The binder covers a mostly helical surface of CtsR, a transcriptional repressor from Thermoanaerobacteraceae. Leucines, a methionine and a tryptophan make much of this surface hydrophobic, with charged side chains around them. The binder is a 64-residue miniprotein with two helices.

Target sequence: MRSLADEIEAYLRQLLAQSPTGQVVVRRSALANQFGCTPAQINYVLSTRFTAWHGFWVESRRGGGGFLRISRLCSPDYRELLRKFLQALEGGIGEGEAVGFLTRLREEGILSNREACLVQRMLTQGLAGLPPTWRPRLRASLLRALLTAVLGSQD

Starting binder: SKFILYIILIFLLKILNFLLERLKKAIDSGDDDKVEKIMKMIEKVAKVFAEFFKEYKEYEKENQ

Modelled complex:
């Protein structure tokens, strides 16, 4: 049986797939009413299922009465996807998030399986000995160096 | 060749791991000057790794 979050995710993905622009504009309150839930539960789905790590960009308009613009990042030009991931690295990145990021890059064809394995070795083997407060920032620094090099290869 | 690039990448990972172990020791000893020096070396090795990784990636299609 699908969770409420799974149902909301499936609905939004369907709307995005049907959108000719790859964007959907909805009211947060209308979504909550449609699914019989709270706006906070909608925010939970957006924050966990519709992130840059998943290939989406969610915007809230200031003073716009709770409107949300959900955009699918352009998959054929994955430079924008990489740029969004670079922005997401500014505060550091956890191990689970880094694995998810690498999995996404492999699924998009940006990295081969062997390339992803090399990067995972870089990010995991050496960091385990460091104090926990150092790991997220150093992990992010290493990923940033890699992404900058890959992004520059397209110029 | 692509094999040579892969060997270089593996060697750079070993260097990085060595520097991370030295970083841990410097952090544990509270030697802030040594921490800074090792962090600069790690950043340089990471850039070199990324450059060779880019070359390896460009060669990937030839050997699959």
């Amino acid at each position: 049986m699908r969770s409420l979050a799974d149902e909301i995710e499936a609905y939004l993905r369907q709307l995005l797939a049907q959108s000719p622009t790859g964007q959907v504009v909805v009211r947060r309150s209308a979504l909550a009413n449609q699914f019989g839930c709270t706006p906070a539960q909608i925010n939970y789905v957006l924050s966990t299922r519709f992130t840059a790590w998943h290939g989406f960009w969610v915007e809230s308009r200031r003073g716009g009465g709770g409107f949300l613009r959900i955009s699918r990042l352009c998959s054929p030009d994955y430079r924008e996807l990489l740029r969004k991931f670079l922005q997401a690295l500014e505060g550091g990145i956890g191990e689970g998030e880094a694995v998810g990021f690498l999995t996404r890059l492999r699924e998009e064809g940006i990295l081969s399986n062997r390339e992803a394995c090399l990067v995972q070795r870089m990010l995991t083997q050496g960091l385990a000995g460091l104090p926990p407060t150092w790991r997220p920032r150093l992990r992010a620094s290493l990923l940033r160096a890699l992404l900058t090099a890959v992004l520059g290869s397209q110029d | 060749s692509k094999f040579i690039l892969y060997i270089i990448l593996i060697f750079l990972l070993k260097i990085l791991n060595f520097l991370l172990e030295r970083l841990k020791k410097a952090i544990d000893s509270g030697d802030d000057d040594k921490v800074e020096k090792i962090m600069k070396m790690i950043e340089k090795v990471a850039k070199v790794f990324a450059e060779f990784f880019k070359e390896y990636k460009e060669y990937e299609k030839e050997n699959q």

All structures and outcomes here are computed from predicted complexes, and none is measured in an experiment. Each mutant is compared with the parent, the best design up to that point. Replacements are always in the binder. Residues numbered above 64 belong to the target, and lower numbers belong to the binder unless stated otherwise.

## Mutant 1

True or false: Leu16→Met, Lys24→Arg and Tyr56→Glu together strengthen predicted binding. False; it gets weaker. In the parent, Leu16 meets Leu142 and Lys24 meets Gly129 from the first helix, while Tyr56 lies against Glu115 and Leu118 from the second. The mutant cannot be placed reliably, so its contacts are unknown. One plausible cost is that Glu56 brings a negative charge toward Glu115.

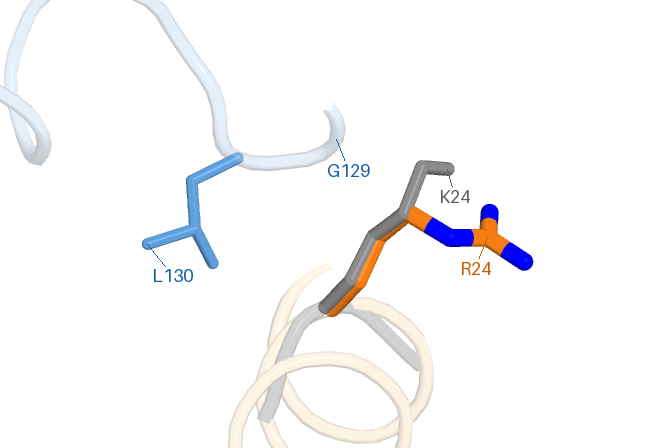
Lys24→Arg near the target's Gly129 and Leu130, overlaid on the parent's pose, with the old side chain gray, the new one orange and target residues blue. Each close-up shows one of several predicted models, with close polar atoms joined by dashes; the text goes by what most predictions agree on, which may be fewer bonds.

## Mutant 2

Do Asn17→Ser, Ile42→Val and Phe53→Leu reduce predicted affinity? Yes, they reduce it. Asn17 and Ile42 only graze the target, whereas Phe53 sits among Leu111, Glu115, Leu118, Val119, Leu146 and Val150. Shrinking all three may leave this parent with too little packing, but without a dependable pose the cause stays open.

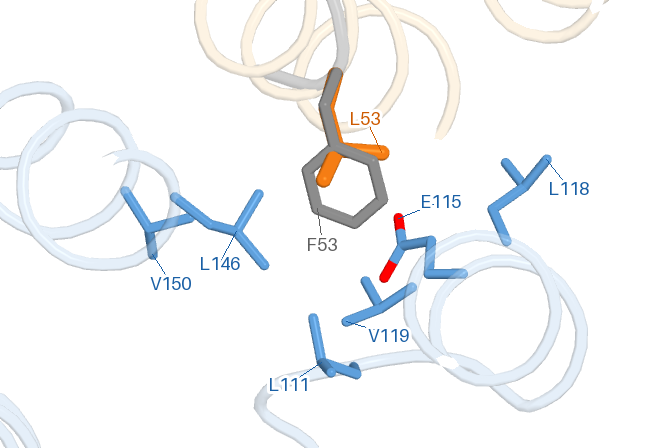
Phe53→Leu overlaid on the parent's pose, among the target's Leu111, Glu115, Val119 and Leu146.

## Mutant 3

Would a mutant with Phe53→Tyr and Tyr56→Met be a stronger or a weaker candidate? Weaker, the prediction suggests. Tyr53 adds a hydroxyl at a largely hydrophobic site, where it may lack a hydrogen-bond partner. Met56 gives up the ring that lies against Glu115 and Leu118. The pose is too uncertain to show which matters.

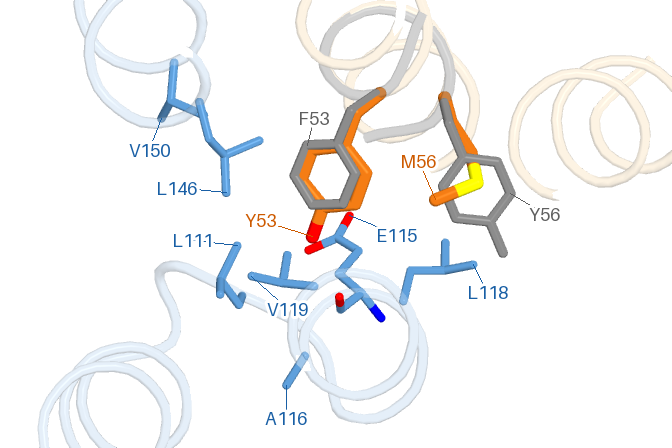
Phe53→Tyr and Tyr56→Met overlaid on the parent's pose, near the target's Glu115, Leu118 and Val119.

## Mutant 4

Suppose Leu16→Phe, Asn17→Asp and Glu43→Leu were present. Would predicted binding be poorer? No, far better. Where Leu16 reaches only Leu142, the larger Phe16 also meets Met122 and Leu127. Asn17 merely brushes Gln125 and Gly126, but Asp17 forms a salt bridge with Arg121. Leu43 grazes Ser141, where Glu43 has no lasting contact. Elsewhere, Leu20 gains Leu130 and Tyr56 loses Leu118.

Fuller hydrophobic packing beside a new charge pair probably explains the gain, though the credit cannot be divided. This mutant becomes the parent.

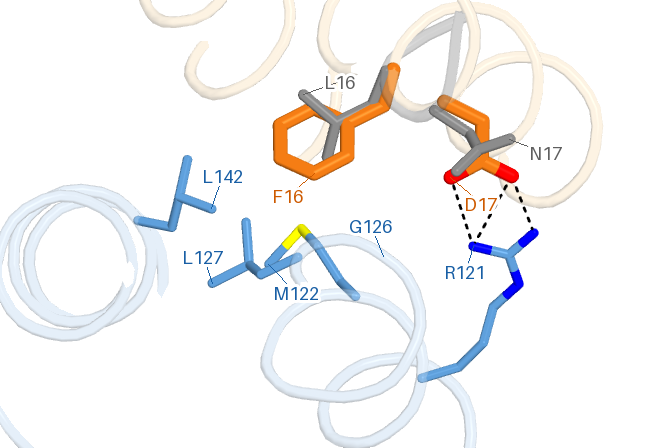
Leu16→Phe and Asn17→Asp near the target's Arg121, Met122, Leu127 and Leu142, with the old binder overlaid on the new pose.

## Mutant 5

True or false: Phe16→Tyr, Asp17→Gln and Leu23→Asn strengthen predicted binding. False; it gets much weaker. No trustworthy pose emerges, but each replacement has a possible cost. Tyr16 brings a hydroxyl to a hydrophobic patch, neutral Gln17 cannot form the salt bridge with Arg121, and polar Asn23 replaces a leucine resting on Leu130.

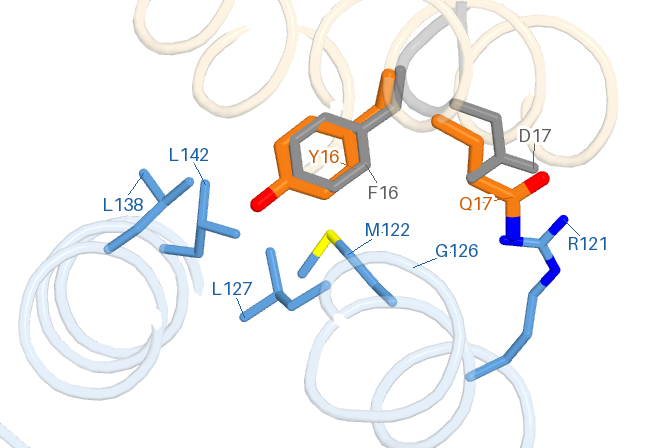
Phe16→Tyr and Asp17→Gln overlaid on the parent's pose, near the target's Arg121, Met122 and Leu142.

## Mutant 6

Do Phe16→Tyr, Phe53→Leu and Tyr59→Phe lower the computed affinity? Yes, they lower it. Tyr16 hydrogen-bonds to the Met122 backbone and keeps Met122 and Leu142, but loses Leu127. Leu53 retains only Glu115 of the phenylalanine's partners, and Phe59 drops the contact with the target's Arg62. Leu43 settles against Ser141 and Tyr56 hydrogen-bonds to Arg114, yet these gains apparently fall short of the combined losses.

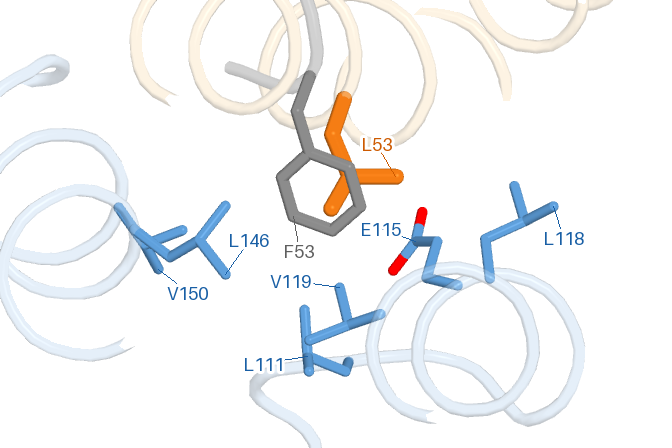
Phe53→Leu among the target's Leu111, Glu115, Val119, Leu146 and Val150.

## Mutant 7

Would Leu13→Tyr, Ala50→Gly and Lys61→Ile make a stronger or a weaker candidate? Much weaker, by prediction. Leu13 fits against Arg121 and Met122, where tyrosine may be too bulky. Gly50 lacks the methyl group that touches Leu146, and glycine tends to destabilize helices. Lys61 only skims the target's Ser60. The mutant's placement is uncertain, so these explanations are tentative.

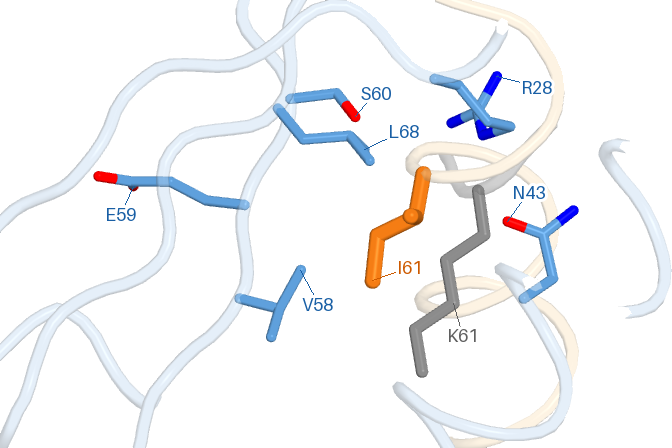
Lys61→Ile near the target's Val58, Glu59 and Ser60.

## Mutant 8

Suppose the binder carried Met39→Leu, Lys54→Arg and Tyr59→Asp. Would it be expected to bind more poorly? Yes, far more poorly. Leu39 keeps Trp134 but loses Leu138, with no new contact in exchange. Arg54 only grazes Ala149, which Lys54 rests against, and Asp59 loses the target's Arg62. These small losses may add up, although none clearly explains so large a drop.

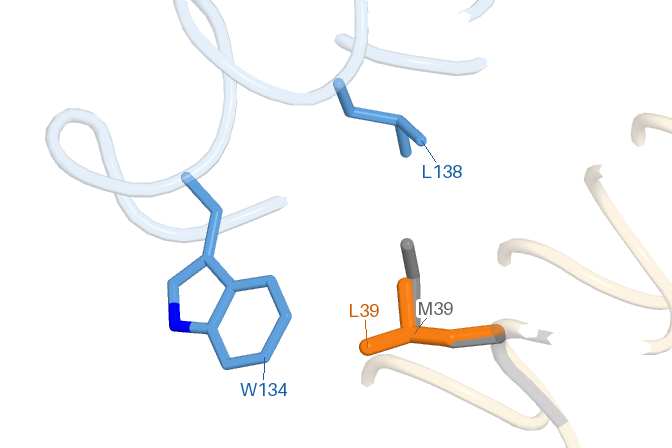
Met39→Leu beside the target's Trp134 and Leu138, with the old binder overlaid on the new pose.

## Mutant 9

True or false: Phe53→Val, Glu60→Asn and Glu62→Lys improve modelled binding. False; it becomes much weaker. Neither glutamate has a persistent target contact, which directs suspicion to position 53. Valine is short, β-branched and poorly suited to helices. However, the replacements also make the binder's tail more positive, and no reliable pose separates these effects.

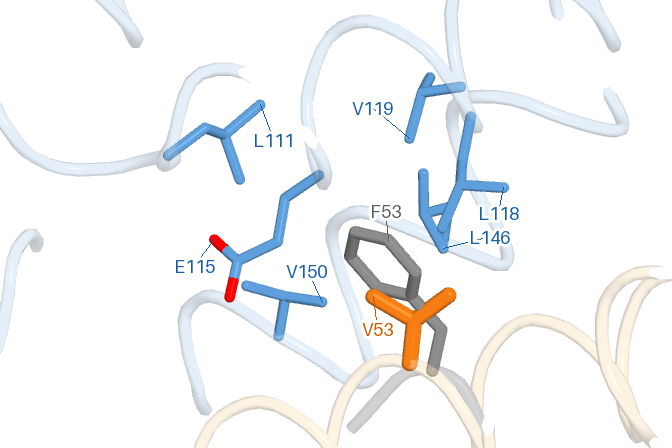
Phe53→Val overlaid on the parent's pose, among the target's Leu111, Glu115, Val119 and Leu146.

## Mutant 10

Do Lys57→Ile, Glu60→Val and Glu62→Ala reduce predicted affinity? Yes, sharply. Lys57 lies along the target's Trp57, Leu111 and Val150, hydrogen-bonds to the Ile110 backbone and forms a salt bridge with Glu115. Isoleucine may lack the reach and flexibility for this site, and β-branched residues at both 57 and 60 could weaken the helix. The mutant's contacts cannot be determined.

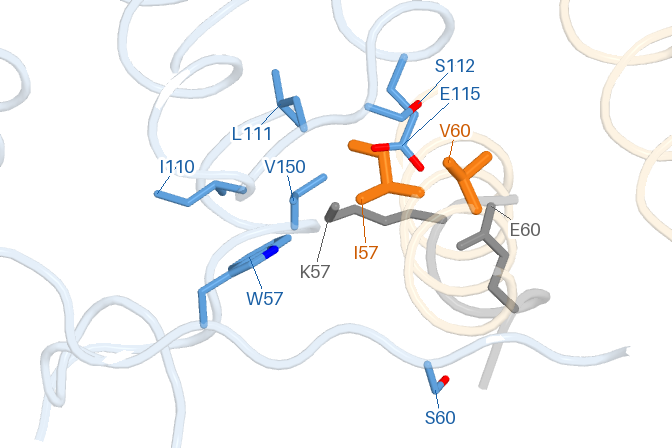
Lys57→Ile and Glu60→Val overlaid on the parent's pose, near the target's Trp57, Ile110, Leu111 and Glu115.

## Mutant 11

Would Phe16→Glu, Asp17→Thr and Ile27→Val give a stronger or a weaker candidate? Far weaker, the calculation suggests. Glu16 would put a charge against Met122, Leu127 and Leu142, which is likely to be costly. Thr17 cannot pair charges with Arg121, and Val27 offers less surface to Pro131 and Trp134. No dependable pose is available to check this reasoning.

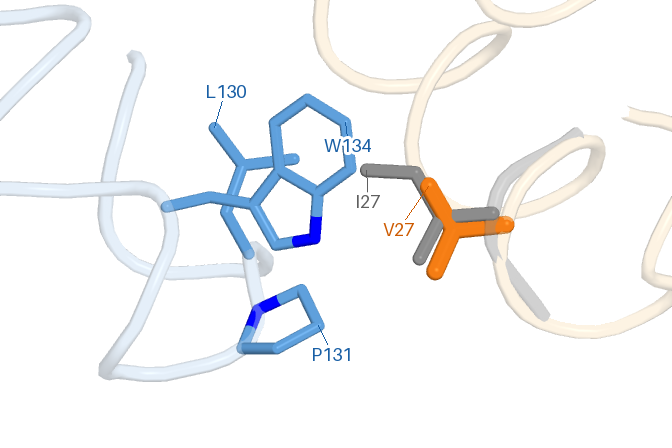
Ile27→Val beside the target's Leu130, Pro131 and Trp134.

## Mutant 12

Suppose Leu13→Ile and Glu62→Arg were introduced. Would modelled binding be poorer? Yes, much poorer. Ile13 keeps Arg121 but loses Met122, perhaps because branching nearer the backbone changes the fit of an equally large side chain. Binder position 62 makes no lasting contact before or after, though its charge reversal could also contribute.

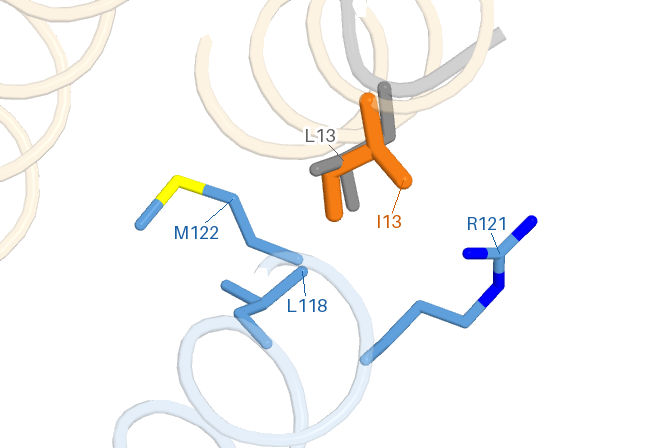
Leu13→Ile beside the target's Leu118, Arg121 and Met122.

## Mutant 13

True or false: Tyr6→Phe and Lys24→Glu strengthen computed binding. False; it weakens greatly. Position 6 loses Arg114 and Leu118, and position 24 loses Gly129. The whole binder shifts, and Leu13 leaves Arg121. The two positions may steady opposite ends of the first helix, but either replacement could cause the movement.

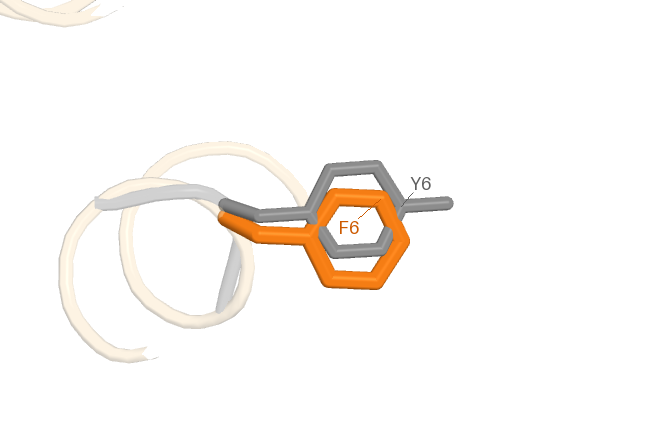
Tyr6→Phe with the old binder overlaid on the new pose, and no target residue close enough to draw.

## Mutant 14

Do Met39→Glu and Lys57→Met reduce predicted affinity? No, they raise it. Glu39 keeps Trp134 and trades Leu138 for a salt bridge with Arg137. Met57 gives up the lysine's hydrogen bond, its salt bridge and the target's Trp57, but still lies against Leu111, Glu115 and Val150. Lys54 also gains Val150.

An acid appears to suit the site beside Arg137, while a long, flexible chain seems sufficient at position 57 even without a charge. Both replacements pass into the new parent.

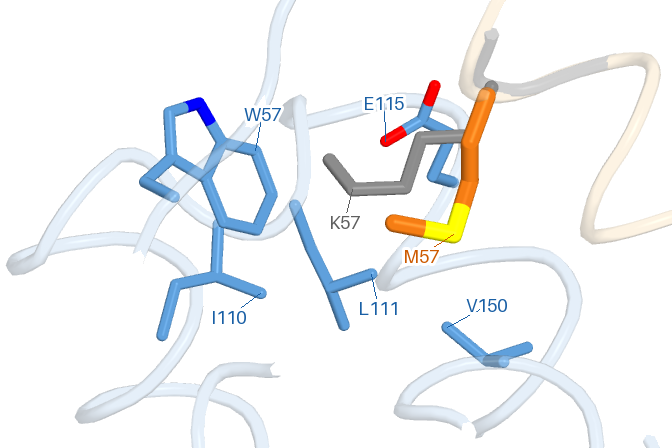
Lys57→Met near the target's Trp57, Leu111, Glu115 and Val150, with the old binder overlaid on the new pose.

## Mutant 15

Would Leu20→Val, Phe53→Leu and Lys61→Arg make a stronger or a weaker candidate? Stronger, the prediction indicates. Val20 touches Leu130 in place of Gly126 and Leu127, while Phe16 gains Gly126. Leu53 again keeps only Glu115. Arg61 brushes the target's Trp57 and Glu59, where Lys61 has no regular partner. Tyr56 gains a hydrogen bond to Arg114, and Leu13 loses Arg121.

These contacts do not clearly explain the improvement. Leu53 also appears in two mutants with weaker predicted binding, so its value may depend on the accompanying residues. All three replacements are carried forward.

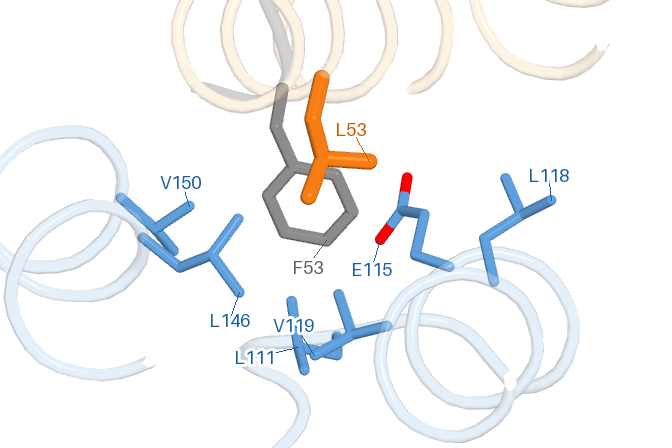
Phe53→Leu among the target's Leu111, Glu115, Leu118, Val119 and Leu146.

## Mutant 16

Suppose Tyr59→Glu and Glu62→Ala were present. Would predicted binding be poorer? No, about as good as before. In this parent Tyr59 has no stable target contact, and Glu59 makes none either. Glu62 skims the target's Ser60, Arg61 and Arg62, and Ala62 skims only the last. Little seems to be at stake here, and the parent stays.

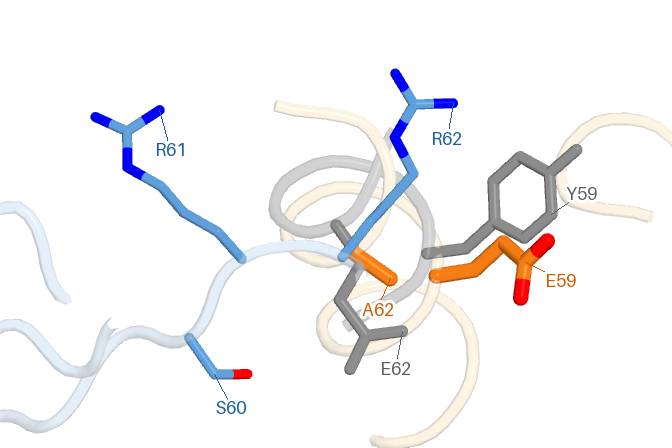
Glu62→Ala and Tyr59→Glu near the target's Ser60, Arg61 and Arg62.

## Mutant 17

True or false: Leu23→Val, Glu39→Asp and Arg61→Met strengthen predicted binding. False; it gets far weaker. Val23 and Asp39 both keep Trp134, but the first loses Leu130 and the second loses the salt bridge with Arg137. Met61 gives up the arginine's light contacts. Aspartate has the same charge as glutamate, so the broken bridge suggests that length matters too.

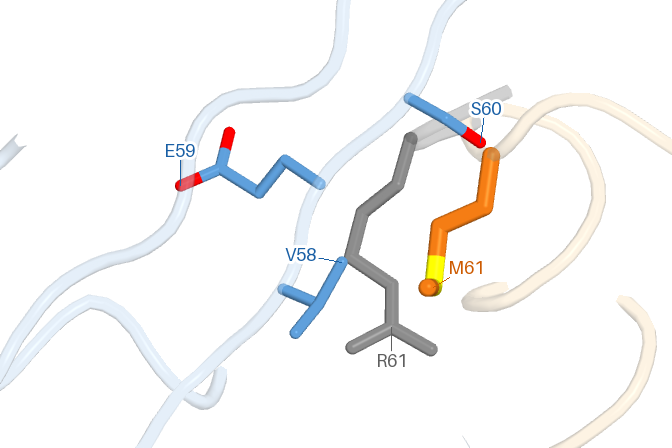
Arg61→Met near the target's Val58, Glu59 and Ser60, with the old binder overlaid on the new pose.

## Mutant 18

Do Phe16→Ala and Leu23→Phe reduce the expected affinity? Yes, greatly. Alanine removes the ring that spans Met122, Gly126, Leu127 and Leu142, probably leaving a gap. Phe23 may crowd Leu130 and Trp134, where leucine fits. The mutant has no reliable placement to confirm either effect.

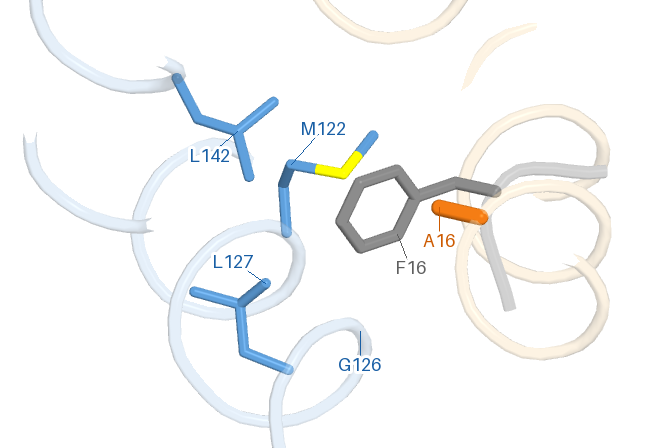
Phe16→Ala among the target's Met122, Gly126, Leu127 and Leu142.

## Mutant 19

Would Ile27→Glu, Val35→Ile and Arg61→Tyr give a stronger or a weaker candidate? Much weaker, as modelled. Glu27 would bring a charge to the nonpolar faces of Pro131 and Trp134, and Ile35 adds bulk against the same tryptophan. Tyr61 removes a positive charge near the target's Glu59. With the pose uncertain, the blame cannot be assigned.

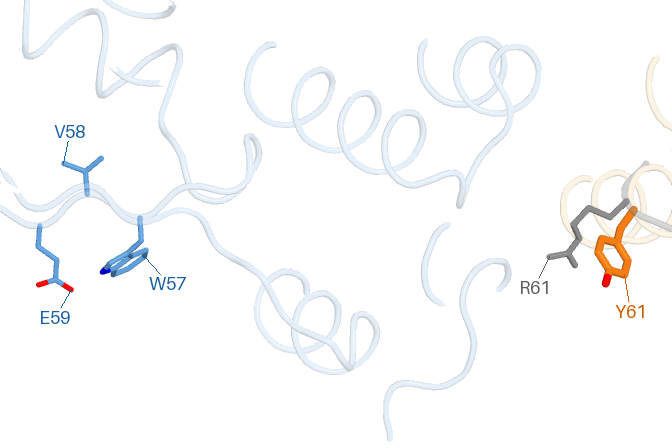
Arg61→Tyr near the target's Trp57, Val58 and Glu59.

## What the target wants

The best design is mutant 15, which also carries the replacements of mutants 4 and 14. Its modelled interface is confident, and its predicted binding is far better than that of the starting binder.

Final binder: SKFILYIILIFLLKIFDFLVERLKKAIDSGDDDKVEKIEKMILKVAKVFAEFLKEYMEYERENQ

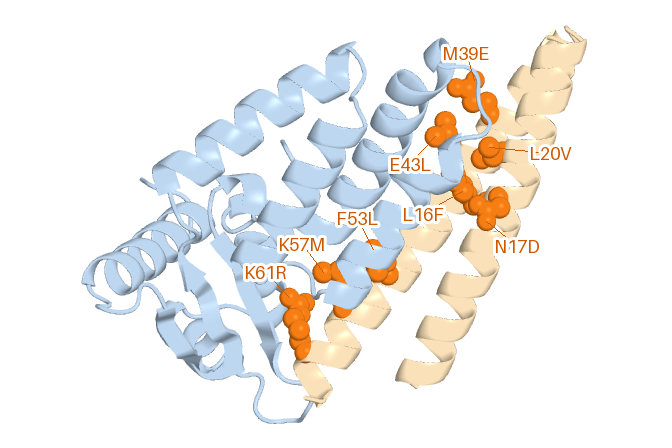
The whole final complex, with the target pale blue, the binder pale orange and side chains that differ from the start as orange spheres.

The predictions favor a hydrophobic strip along the binder's first helix, though every replacement is tested alongside others. Phe16 covers Met122, Leu127 and Leu142, with Leu13 also on Met122. Val20, Leu23, Ile27 and the second helix's Val35 cover the region from Leu130 to Trp134. Tyr6 and Lys24 touch the target at either end of the strip.

At the edges, they favor acids that reach the target's arginines: Asp17 for Arg121 and the longer Glu39 for Arg137. On the second helix, Phe49 and Ala50 meet Leu146, Tyr56 hydrogen-bonds to Arg114, and long, flexible Met57 lies against Leu111 and Val150. Position 53 can hold phenylalanine or, in the final setting, leucine. Positions 59 and 62 tolerate glutamate and alanine.

The predictions disfavor combinations that put polar or charged groups at positions 16, 23 or 27, shrink Phe16, reshape Leu13 or Leu23, remove or shorten the bridging acids, or place β-branched residues at positions 53 or 57.